A tryptophan on one of the target's strands is the landmark of this site, with a proline-containing loop and several charged residues nearby. The target is an enzyme related to lactoylglutathione lyase, and the binder is a nanobody.

Target sequence: MTTTSITVQSIFASAAVSNFDEALIWYEKLMGRPADSKPIPGMAQWRNMSGAGLQVWKDDERAGNGIITIVVPELEVELERLSRQGLQLANKIEGDFGRVAQIFDCEGNRINLAEPPKRSANS

Starting nanobody: EVQLVESGGGLVQPGRSLTLSCAASGFIISINAVGWYRQAPGKQRELVAAIAGGTIVYADSVKGRFTISRDNAKNSIYLQMNSLRPEDTALYYCAAIDLESDARYWGQGTQVTVSS

The two are predicted to dock like this:
Amino acid sequence: MTTTSITVQSIFASAAVSNFDEALIWYEKLMGRPADSKPIPGMAQWRNMSGAGLQVWKDDERAGNGIITIVVPELEVELERLSRQGLQLANKIEGDFGRVAQIFDCEGNRINLAEPPKRSANS
Amino acid sequence: EVQLVESGGGLVQPGRSLTLSCAASGFIISINAVGWYRQAPGKQRELVAAIAGGTIVYADSVKGRFTISRDNAKNSIYLQMNSLRPEDTALYYCAAIDLESDARYWGQGTQVTVSS
């Protein structure tokens, strides 16, 4: 019997960087914990986040061209934590759609931290 | 069952070239980490070259002489070894890491001997 939609086991988002050692420090601050594994030199990953993972790769050709959206329940909690880690907000946008903050890593990869509107959204 | 089968080793003179091959079964190389390690007598196993996604790494001792590549259609990886030196003599292992589980697999190895 064939399924009617994709059966997903896991999804990994990837950020390419050129200076891996510097990027690893930055992404460990972003994630608030060390990488779960570093399978080969120049690669790090965080796994088991609601069926998703994040990978950071040394890839000079693709460095800085990534866009990753991380959906969080409480954006201000995350921004306050990141501020204590020394990470700087580049932009913050709010509206009926919710809240989004943009943070760029040292390579120019864009990280969107997004908080969807709460259950009682008003127009 | 994951199997990694190396081939292409042999005895060669210094300055010559060899190409090692590793065919993988039960394991998709295109979405995981794969590479070559070597172990000379009396030494610890060391990384030679690895590839994962867009990342390629080499040990300093082989940079400019060795090239790792993969052929996703054949589910195989290769190590082109140029300008071989006696210190490259070792048992060369294909290695694979499943990025989802972190499980690591090894082949049985192929001997490379560089001697006059």

The structures were modeled, so read every effect on binding as a prediction, not a measurement. Numbering runs sequentially along each chain, without an antibody scheme, and all changes were made in the binder.

## Round 1: Positions 57, 100 and 104

The starting design received leucine in place of Val57, threonine in place of Glu100 and histidine in place of Arg104. Val57 had rested on target Pro41, Glu100 had hydrogen-bonded to target Gln9, Ser10 and Arg47, and Arg104 had grazed target Pro39.

The calculation strongly disfavored the combination and gave no reliable binding pose. Threonine may have been too short to reach glutamate's partners, though the other changes could also have been responsible.

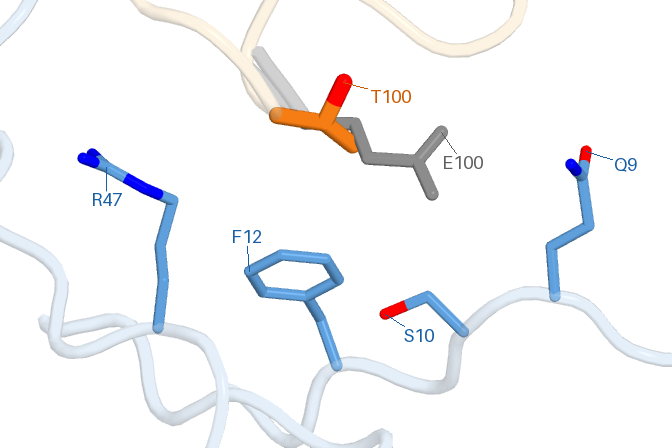
Threonine (orange) in place of Glu100 (gray), with target Gln9, Ser10, Phe12 and Arg47 in blue. These views use one predicted model apiece and draw its polar contacts as dashes; the text follows the consensus of the predictions, so the two can differ.

## Round 2: Position 99

Next came tryptophan in place of Leu99, in CDR3. The leucine had packed against target Pro39 and Met43, while its backbone hydrogen-bonded to target Gln45.

This change alone was heavily disfavored relative to the starting design. The nanobody could no longer be placed with confidence, suggesting that an indole ring was too bulky for the space leucine filled.

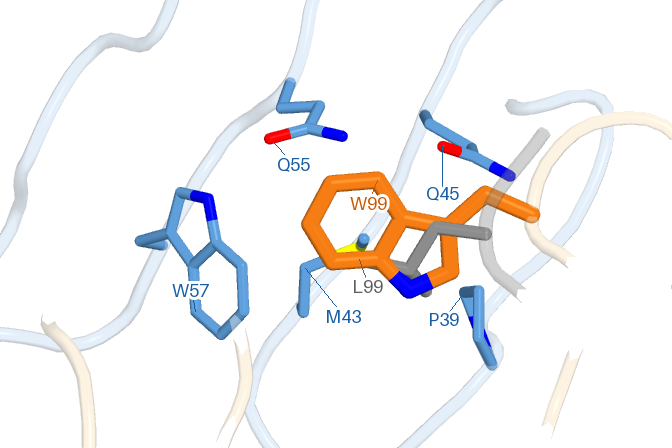
Tryptophan in place of Leu99, near target Pro39, Met43 and Gln45.

## Round 3: Positions 53 and 54

CDR2 received tyrosine in place of Gly53 and arginine in place of Gly54. Gly53 had only brushed target Trp57, and Gly54 target Lys58 and Asp59.

The pair was favored by the calculation and became the best design so far. Tyr53 lay against target Met43, Gln55 and Trp57 and hydrogen-bonded to that glutamine. Arg54 formed salt bridges with target Asp59 and Glu61, although it also sat against the like-charged target Arg62. Added packing and charge pairing probably outweighed that repulsion and the contacts lost elsewhere, including a hydrogen bond from binder Asp102 to target Gln45.

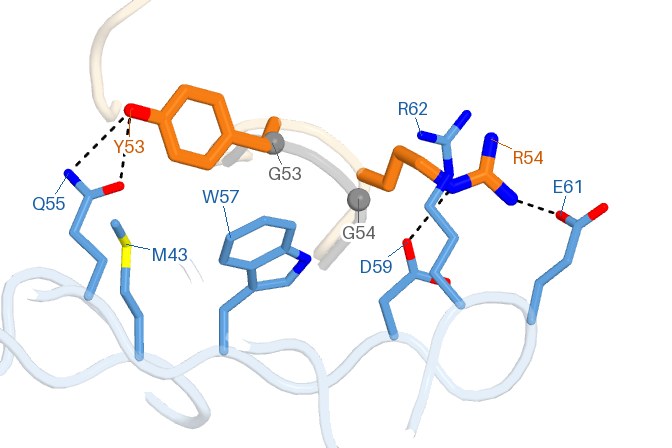
Tyrosine in place of Gly53 and arginine in place of Gly54, with target Met43, Gln55, Trp57, Asp59, Glu61 and Arg62.

## Round 4: Positions 51, 53 and 99

This round put leucine in place of Ile51, lysine in place of Tyr53 and asparagine in place of Leu99. Ile51 had scarcely reached target Ile40, Tyr53 had covered target Met43, Gln55 and Trp57, and Leu99 had sat on target Pro39 and Met43.

The variant was strongly disfavored, with no dependable pose. Polar replacements on the nonpolar surface around target Met43 were a plausible cause, but no change was tested alone.

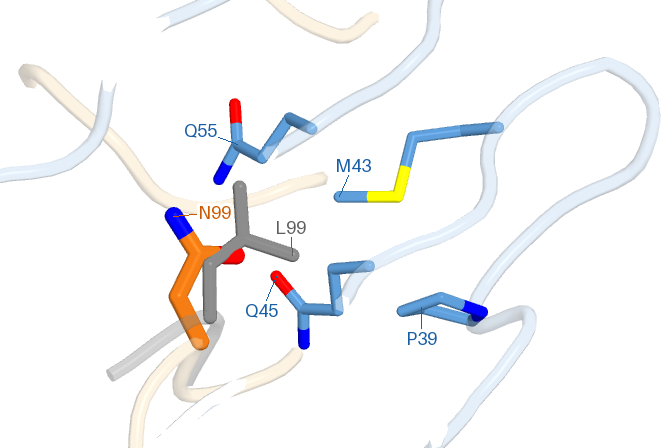
Asparagine in place of Leu99, beside target Pro39, Met43 and Gln45.

## Round 5: Positions 33, 54 and 99

The changes were methionine in place of Ala33 in CDR1, glutamate in place of Arg54 and threonine in place of Leu99. Ala33 had skimmed target Pro39 and Ile40, Arg54 had paired with target Asp59 and Glu61, and Leu99 had contacted target Pro39 and Met43.

The calculation disfavored these by a wide margin and found no convincing complex. Glutamate may have been repelled by the target's acids, while crowding at 33 or poorer packing at 99 could have contributed.

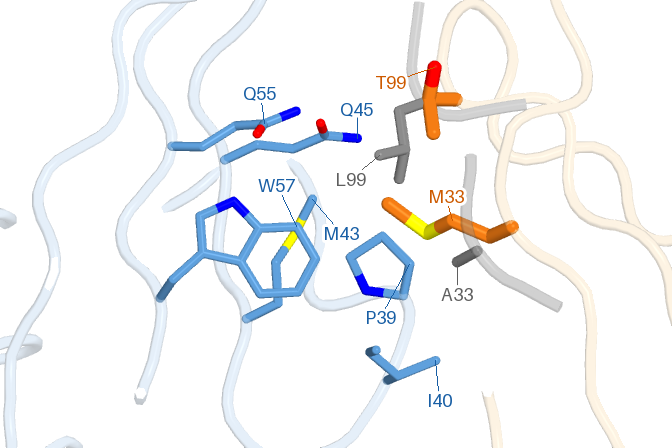
Threonine in place of Leu99 and methionine in place of Ala33, near target Pro39, Ile40 and Met43.

## Round 6: Positions 55, 97 and 104

The binder took histidine in place of Thr55, valine in place of Ile97 and asparagine in place of Arg104. In the best design so far, Thr55 had touched target Ile40 and hydrogen-bonded to the backbone of target Lys58. Ile97 had grazed target Pro39, whose backbone accepted a hydrogen bond from Arg104.

The calculation favored this set, and all three changes were carried forward. His55 kept threonine's contacts, added packing on target Gly42, Trp57 and Lys58, and hydrogen-bonded to the backbone of target Pro41. Val97 settled onto target Pro39, Asn104 made no lasting contact, and binder Asp102 regained its bond to target Gln45. A closer fit around the target loop likely helped, though the credit could not be divided.

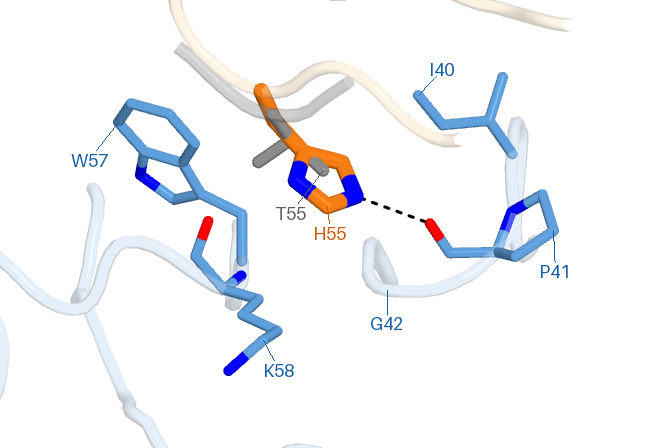
Histidine in place of Thr55, with target Ile40, Pro41, Gly42, Trp57 and Lys58.

## Round 7: Position 54

The only change was tyrosine in place of Arg54, which had bridged to target Asp59 and Glu61 and leaned on target Trp57 and Arg62.

Tyrosine was disfavored by the calculation. It packed only against target Arg62, and its binder neighbors Tyr53 and His55 lost some packing too. The salt bridges were apparently worth more than relief from the nearby positive charge.

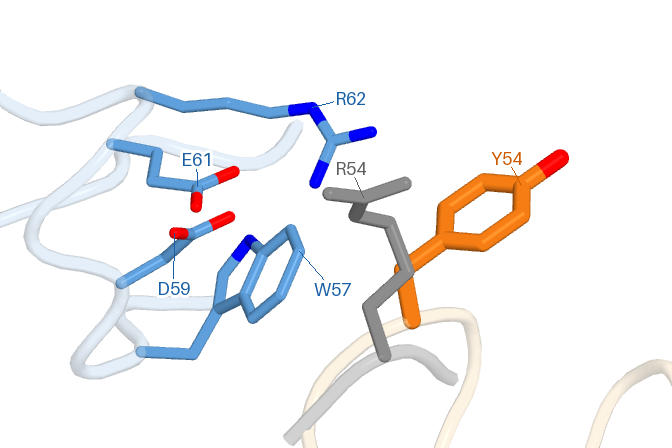
Tyrosine in place of Arg54, among target Trp57, Asp59, Glu61 and Arg62.

## Round 8: Positions 57 and 101

This variant had alanine in place of Val57 and threonine in place of Ser101. The valine had rested on target Pro41, and the serine had hardly touched target Arg47.

The calculation was essentially indifferent, and neither change was kept. Each new residue made the same contact as its predecessor, suggesting that a smaller nonpolar group was enough against target Pro41.

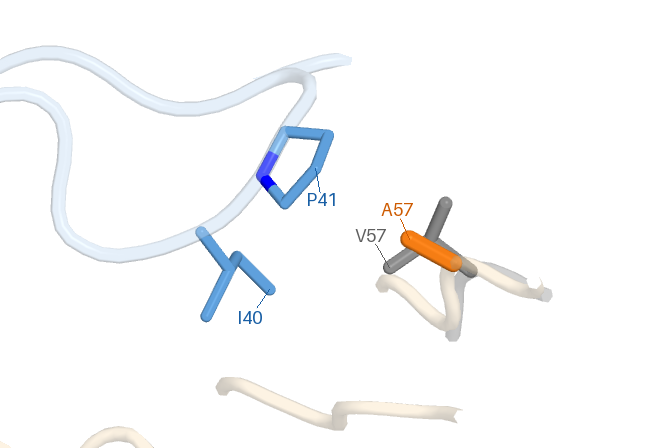
Alanine in place of Val57, next to target Ile40 and Pro41.

## Round 9: Position 55

Leucine went in place of His55. The histidine had packed against target Ile40, Gly42, Trp57 and Lys58 and hydrogen-bonded to the target backbone at Pro41 and Lys58.

Favored by the calculation, this became the best design so far. Leu55 kept the packing on target Ile40, Gly42 and Trp57 without any hydrogen bonds. A buried polar group must give up its bonds to water, so histidine's bonds may have brought little net benefit on this largely nonpolar patch.

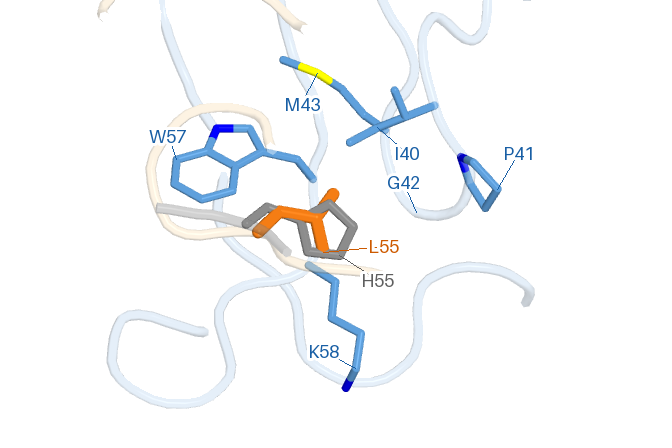
Leucine in place of His55, with target Ile40, Gly42, Trp57 and Lys58.

## Round 10: Position 54 beside Leu55

Tyrosine was tried in place of Arg54, now with leucine next door. The arginine had lain on target Trp57 and paired with target Asp59 and Glu61.

The calculation disfavored the change. Tyr54 packed against target Trp57 and Arg62 but formed no salt bridges, supporting the idea that charge mattered more here than aromatic surface.

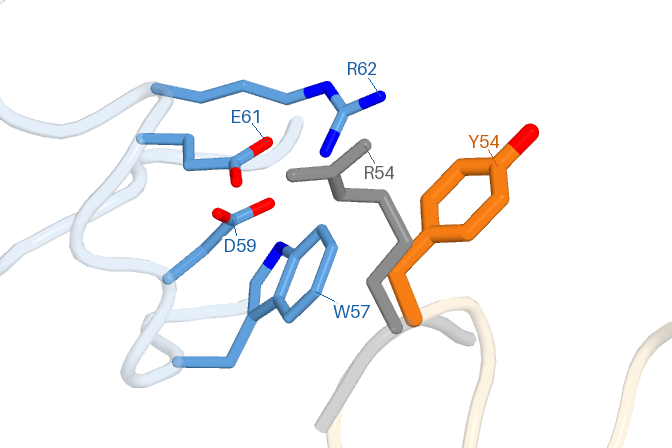
Tyrosine in place of Arg54, shown with target Trp57, Asp59, Glu61 and Arg62.

## Round 11: Position 102

CDR3 received glutamate in place of Asp102, which had hydrogen-bonded to target Ser37 and Gln45 and formed a salt bridge with target Arg47.

The longer acid was disfavored. It kept all those interactions and added packing on target Ser37, so the contacts did not explain the result. One possibility was the cost of holding a more flexible side chain still.

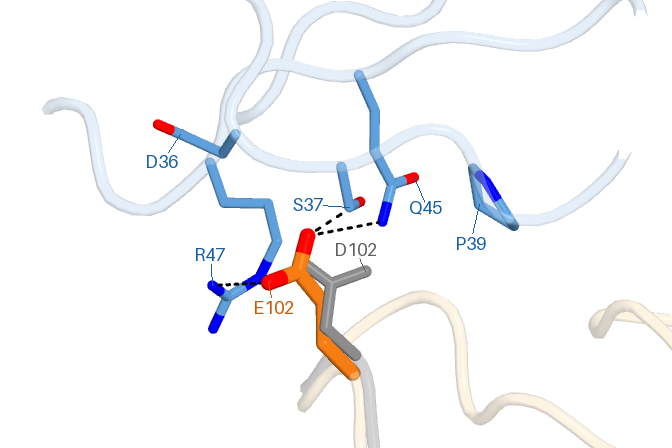
Glutamate in place of Asp102, near target Ser37, Gln45 and Arg47.

## Round 12: Positions 54, 99 and 100

This round combined alanine in place of Arg54, valine in place of Leu99 and aspartate in place of Glu100. Arg54 had paired with target Asp59 and Glu61, Leu99 had covered target Pro39 and Met43, and the Glu100 side chain had reached target Gln9, Ser10 and Phe12.

The result was strongly disfavored, and its pose was uncertain. Every replacement was shorter, so several contacts may have fallen out of reach together.

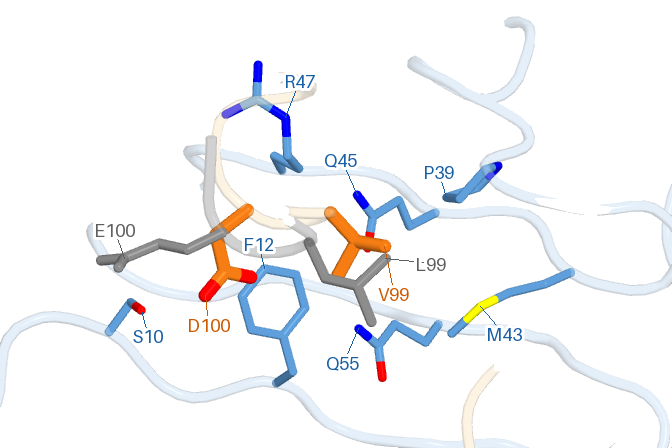
Valine in place of Leu99 and aspartate in place of Glu100, overlaid on the earlier design's pose, with target Ser10, Phe12, Pro39 and Met43.

## Round 13: Positions 53 and 101

Isoleucine went in place of Tyr53, and tryptophan in place of Ser101. Tyr53 had engaged target Met43, Gln55 and Trp57, while Ser101 had brushed target Arg47.

The calculation sharply disfavored the pair. Ile53 retained only target Trp57, and Trp101 merely grazed target Gln9 and Arg47. Despite some new packing elsewhere, binder Glu100 lost its hold on target Gln9. Losing tyrosine's ring and hydroxyl probably hurt, and tryptophan may have disturbed CDR3.

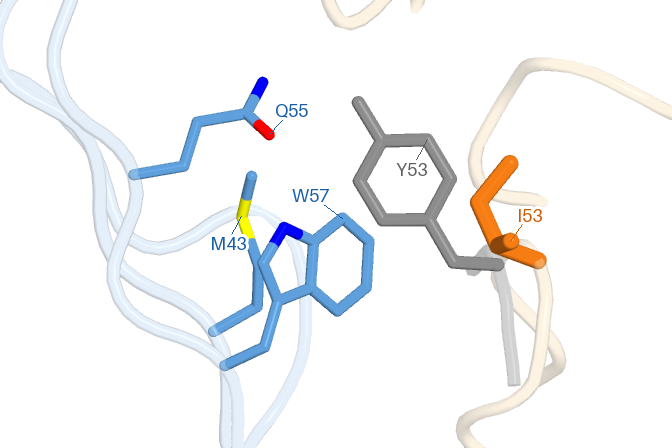
Isoleucine in place of Tyr53, facing target Met43, Gln55 and Trp57.

## Round 14: Positions 50 and 100

The changes were phenylalanine in place of Ala50, which had touched target Ile40, and glycine in place of Glu100, which had contacted target Gln9, Ser10, Phe12 and Arg47.

Together they were heavily disfavored. Phe50 still met target Ile40, but Gly100 kept only its backbone hydrogen bond to target Arg47. Binder Tyr53 also lost target Met43 and Gln55, while binder Ala52 and Leu99 gained contact with target Trp57. Either change could have shifted the interface.

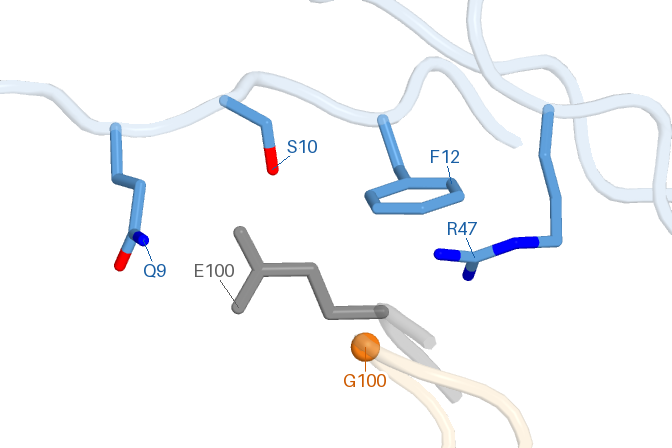
Glycine in place of Glu100, with target Gln9, Ser10, Phe12 and Arg47.

## Round 15: Positions 52, 55 and 102

This variant carried phenylalanine in place of Ala52, tyrosine in place of Leu55 and glutamate in place of Asp102. Ala52 and Leu55 had both packed against target Ile40, and Asp102 had bonded to target Ser37, Gln45 and Arg47.

It was strongly disfavored by the calculation, with no trustworthy pose. Glutamate alone had cost less in round 11, so the aromatic rings probably added to the damage, perhaps by crowding the target loop.

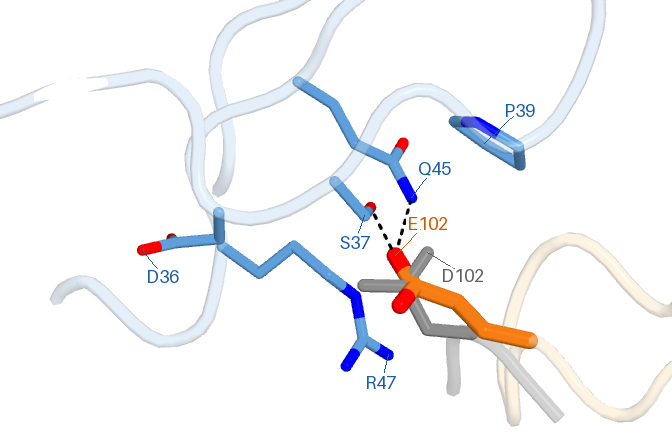
Glutamate in place of Asp102, alongside target Ser37, Gln45 and Arg47.

## Round 16: Positions 52, 57 and 101

The binder received isoleucine in place of Ala52, lysine in place of Val57 and glutamine in place of Ser101. Ala52 and Val57 had sat on target Ile40 and Pro41 respectively, with Ser101 at the fringe of target Arg47.

The calculation greatly disfavored the set and could not dock it reliably. Extra bulk at 52 or a charge against the target proline might have been the cause.

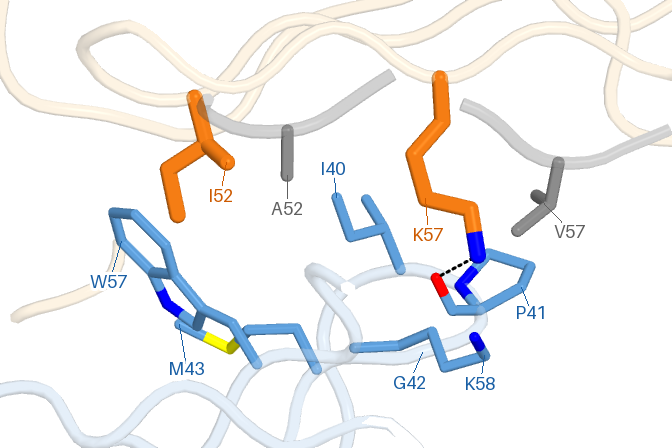
Isoleucine in place of Ala52 and lysine in place of Val57, near target Ile40, Pro41 and Trp57.

## Round 17: Positions 54, 55 and 100

This round put glycine in place of Arg54, threonine in place of Leu55 and valine in place of Glu100. Arg54 had bridged to target Asp59 and Glu61, Leu55 had covered target Ile40, Gly42 and Trp57, and Glu100 had hydrogen-bonded to target Gln9 and Ser10.

The combination was disfavored by a large margin and yielded no credible pose. Threonine at 55 had been compatible with a pose earlier, which pointed tentatively to the loss of the charged side chains.

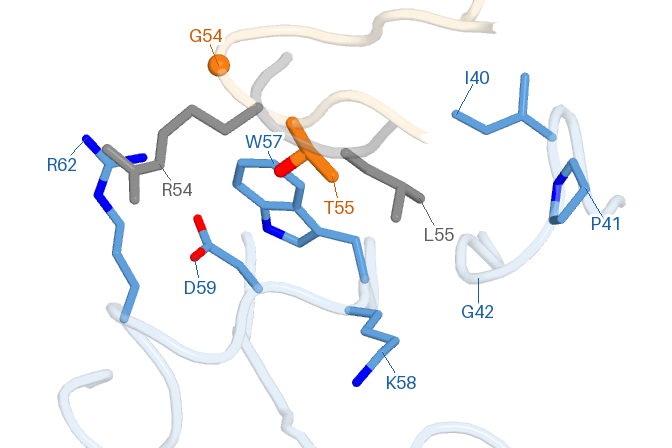
Threonine in place of Leu55 and glycine in place of Arg54, with target Ile40, Trp57, Lys58 and Asp59.

## What this target wants

The best design overall came from round 9 and was strongly favored over the start, with a confidently predicted interface. It carried the new residues Tyr53, Arg54, Leu55, Val97 and Asn104.

Final nanobody: EVQLVESGGGLVQPGRSLTLSCAASGFIISINAVGWYRQAPGKQRELVAAIAYRLIVYADSVKGRFTISRDNAKNSIYLQMNSLRPEDTALYYCAAVDLESDANYWGQGTQVTVSS

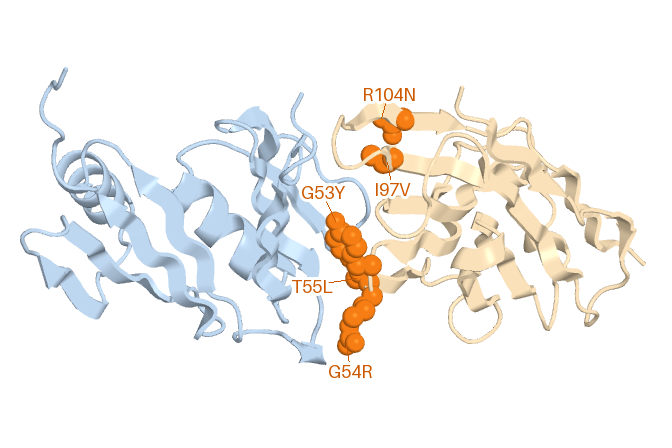
The final complex, with the target pale blue, the binder pale orange and side chains that differ from the start as orange spheres.

In CDR2, the predictions favored tyrosine at 53 to cover target Met43 and Trp57 and hydrogen-bond to target Gln55, a positive charge at 54 for target Asp59 and Glu61, and leucine at 55 against target Ile40, Gly42 and Trp57. Modest nonpolar side chains on the binder (framework Leu47, plus Ala50, Ala52, Val57 and Val97) cradled the target loop from Pro39 to Pro41, and alanine served about as well at 57.

In CDR3, they favored leucine at 99 on target Pro39 and Met43, glutamate at 100 reaching target Gln9 and Ser10, and the shorter acid, aspartate, at 102 against target Arg47.

The clearest things to avoid, each disfavored on its own, were tryptophan at 99, tyrosine at 54 and glutamate at 102. On the weaker evidence of combined changes, the predictions also argued against bulk at 50 or 52, lysine at 57, replacing Tyr53, smaller or polar residues at 99, and shortening Glu100.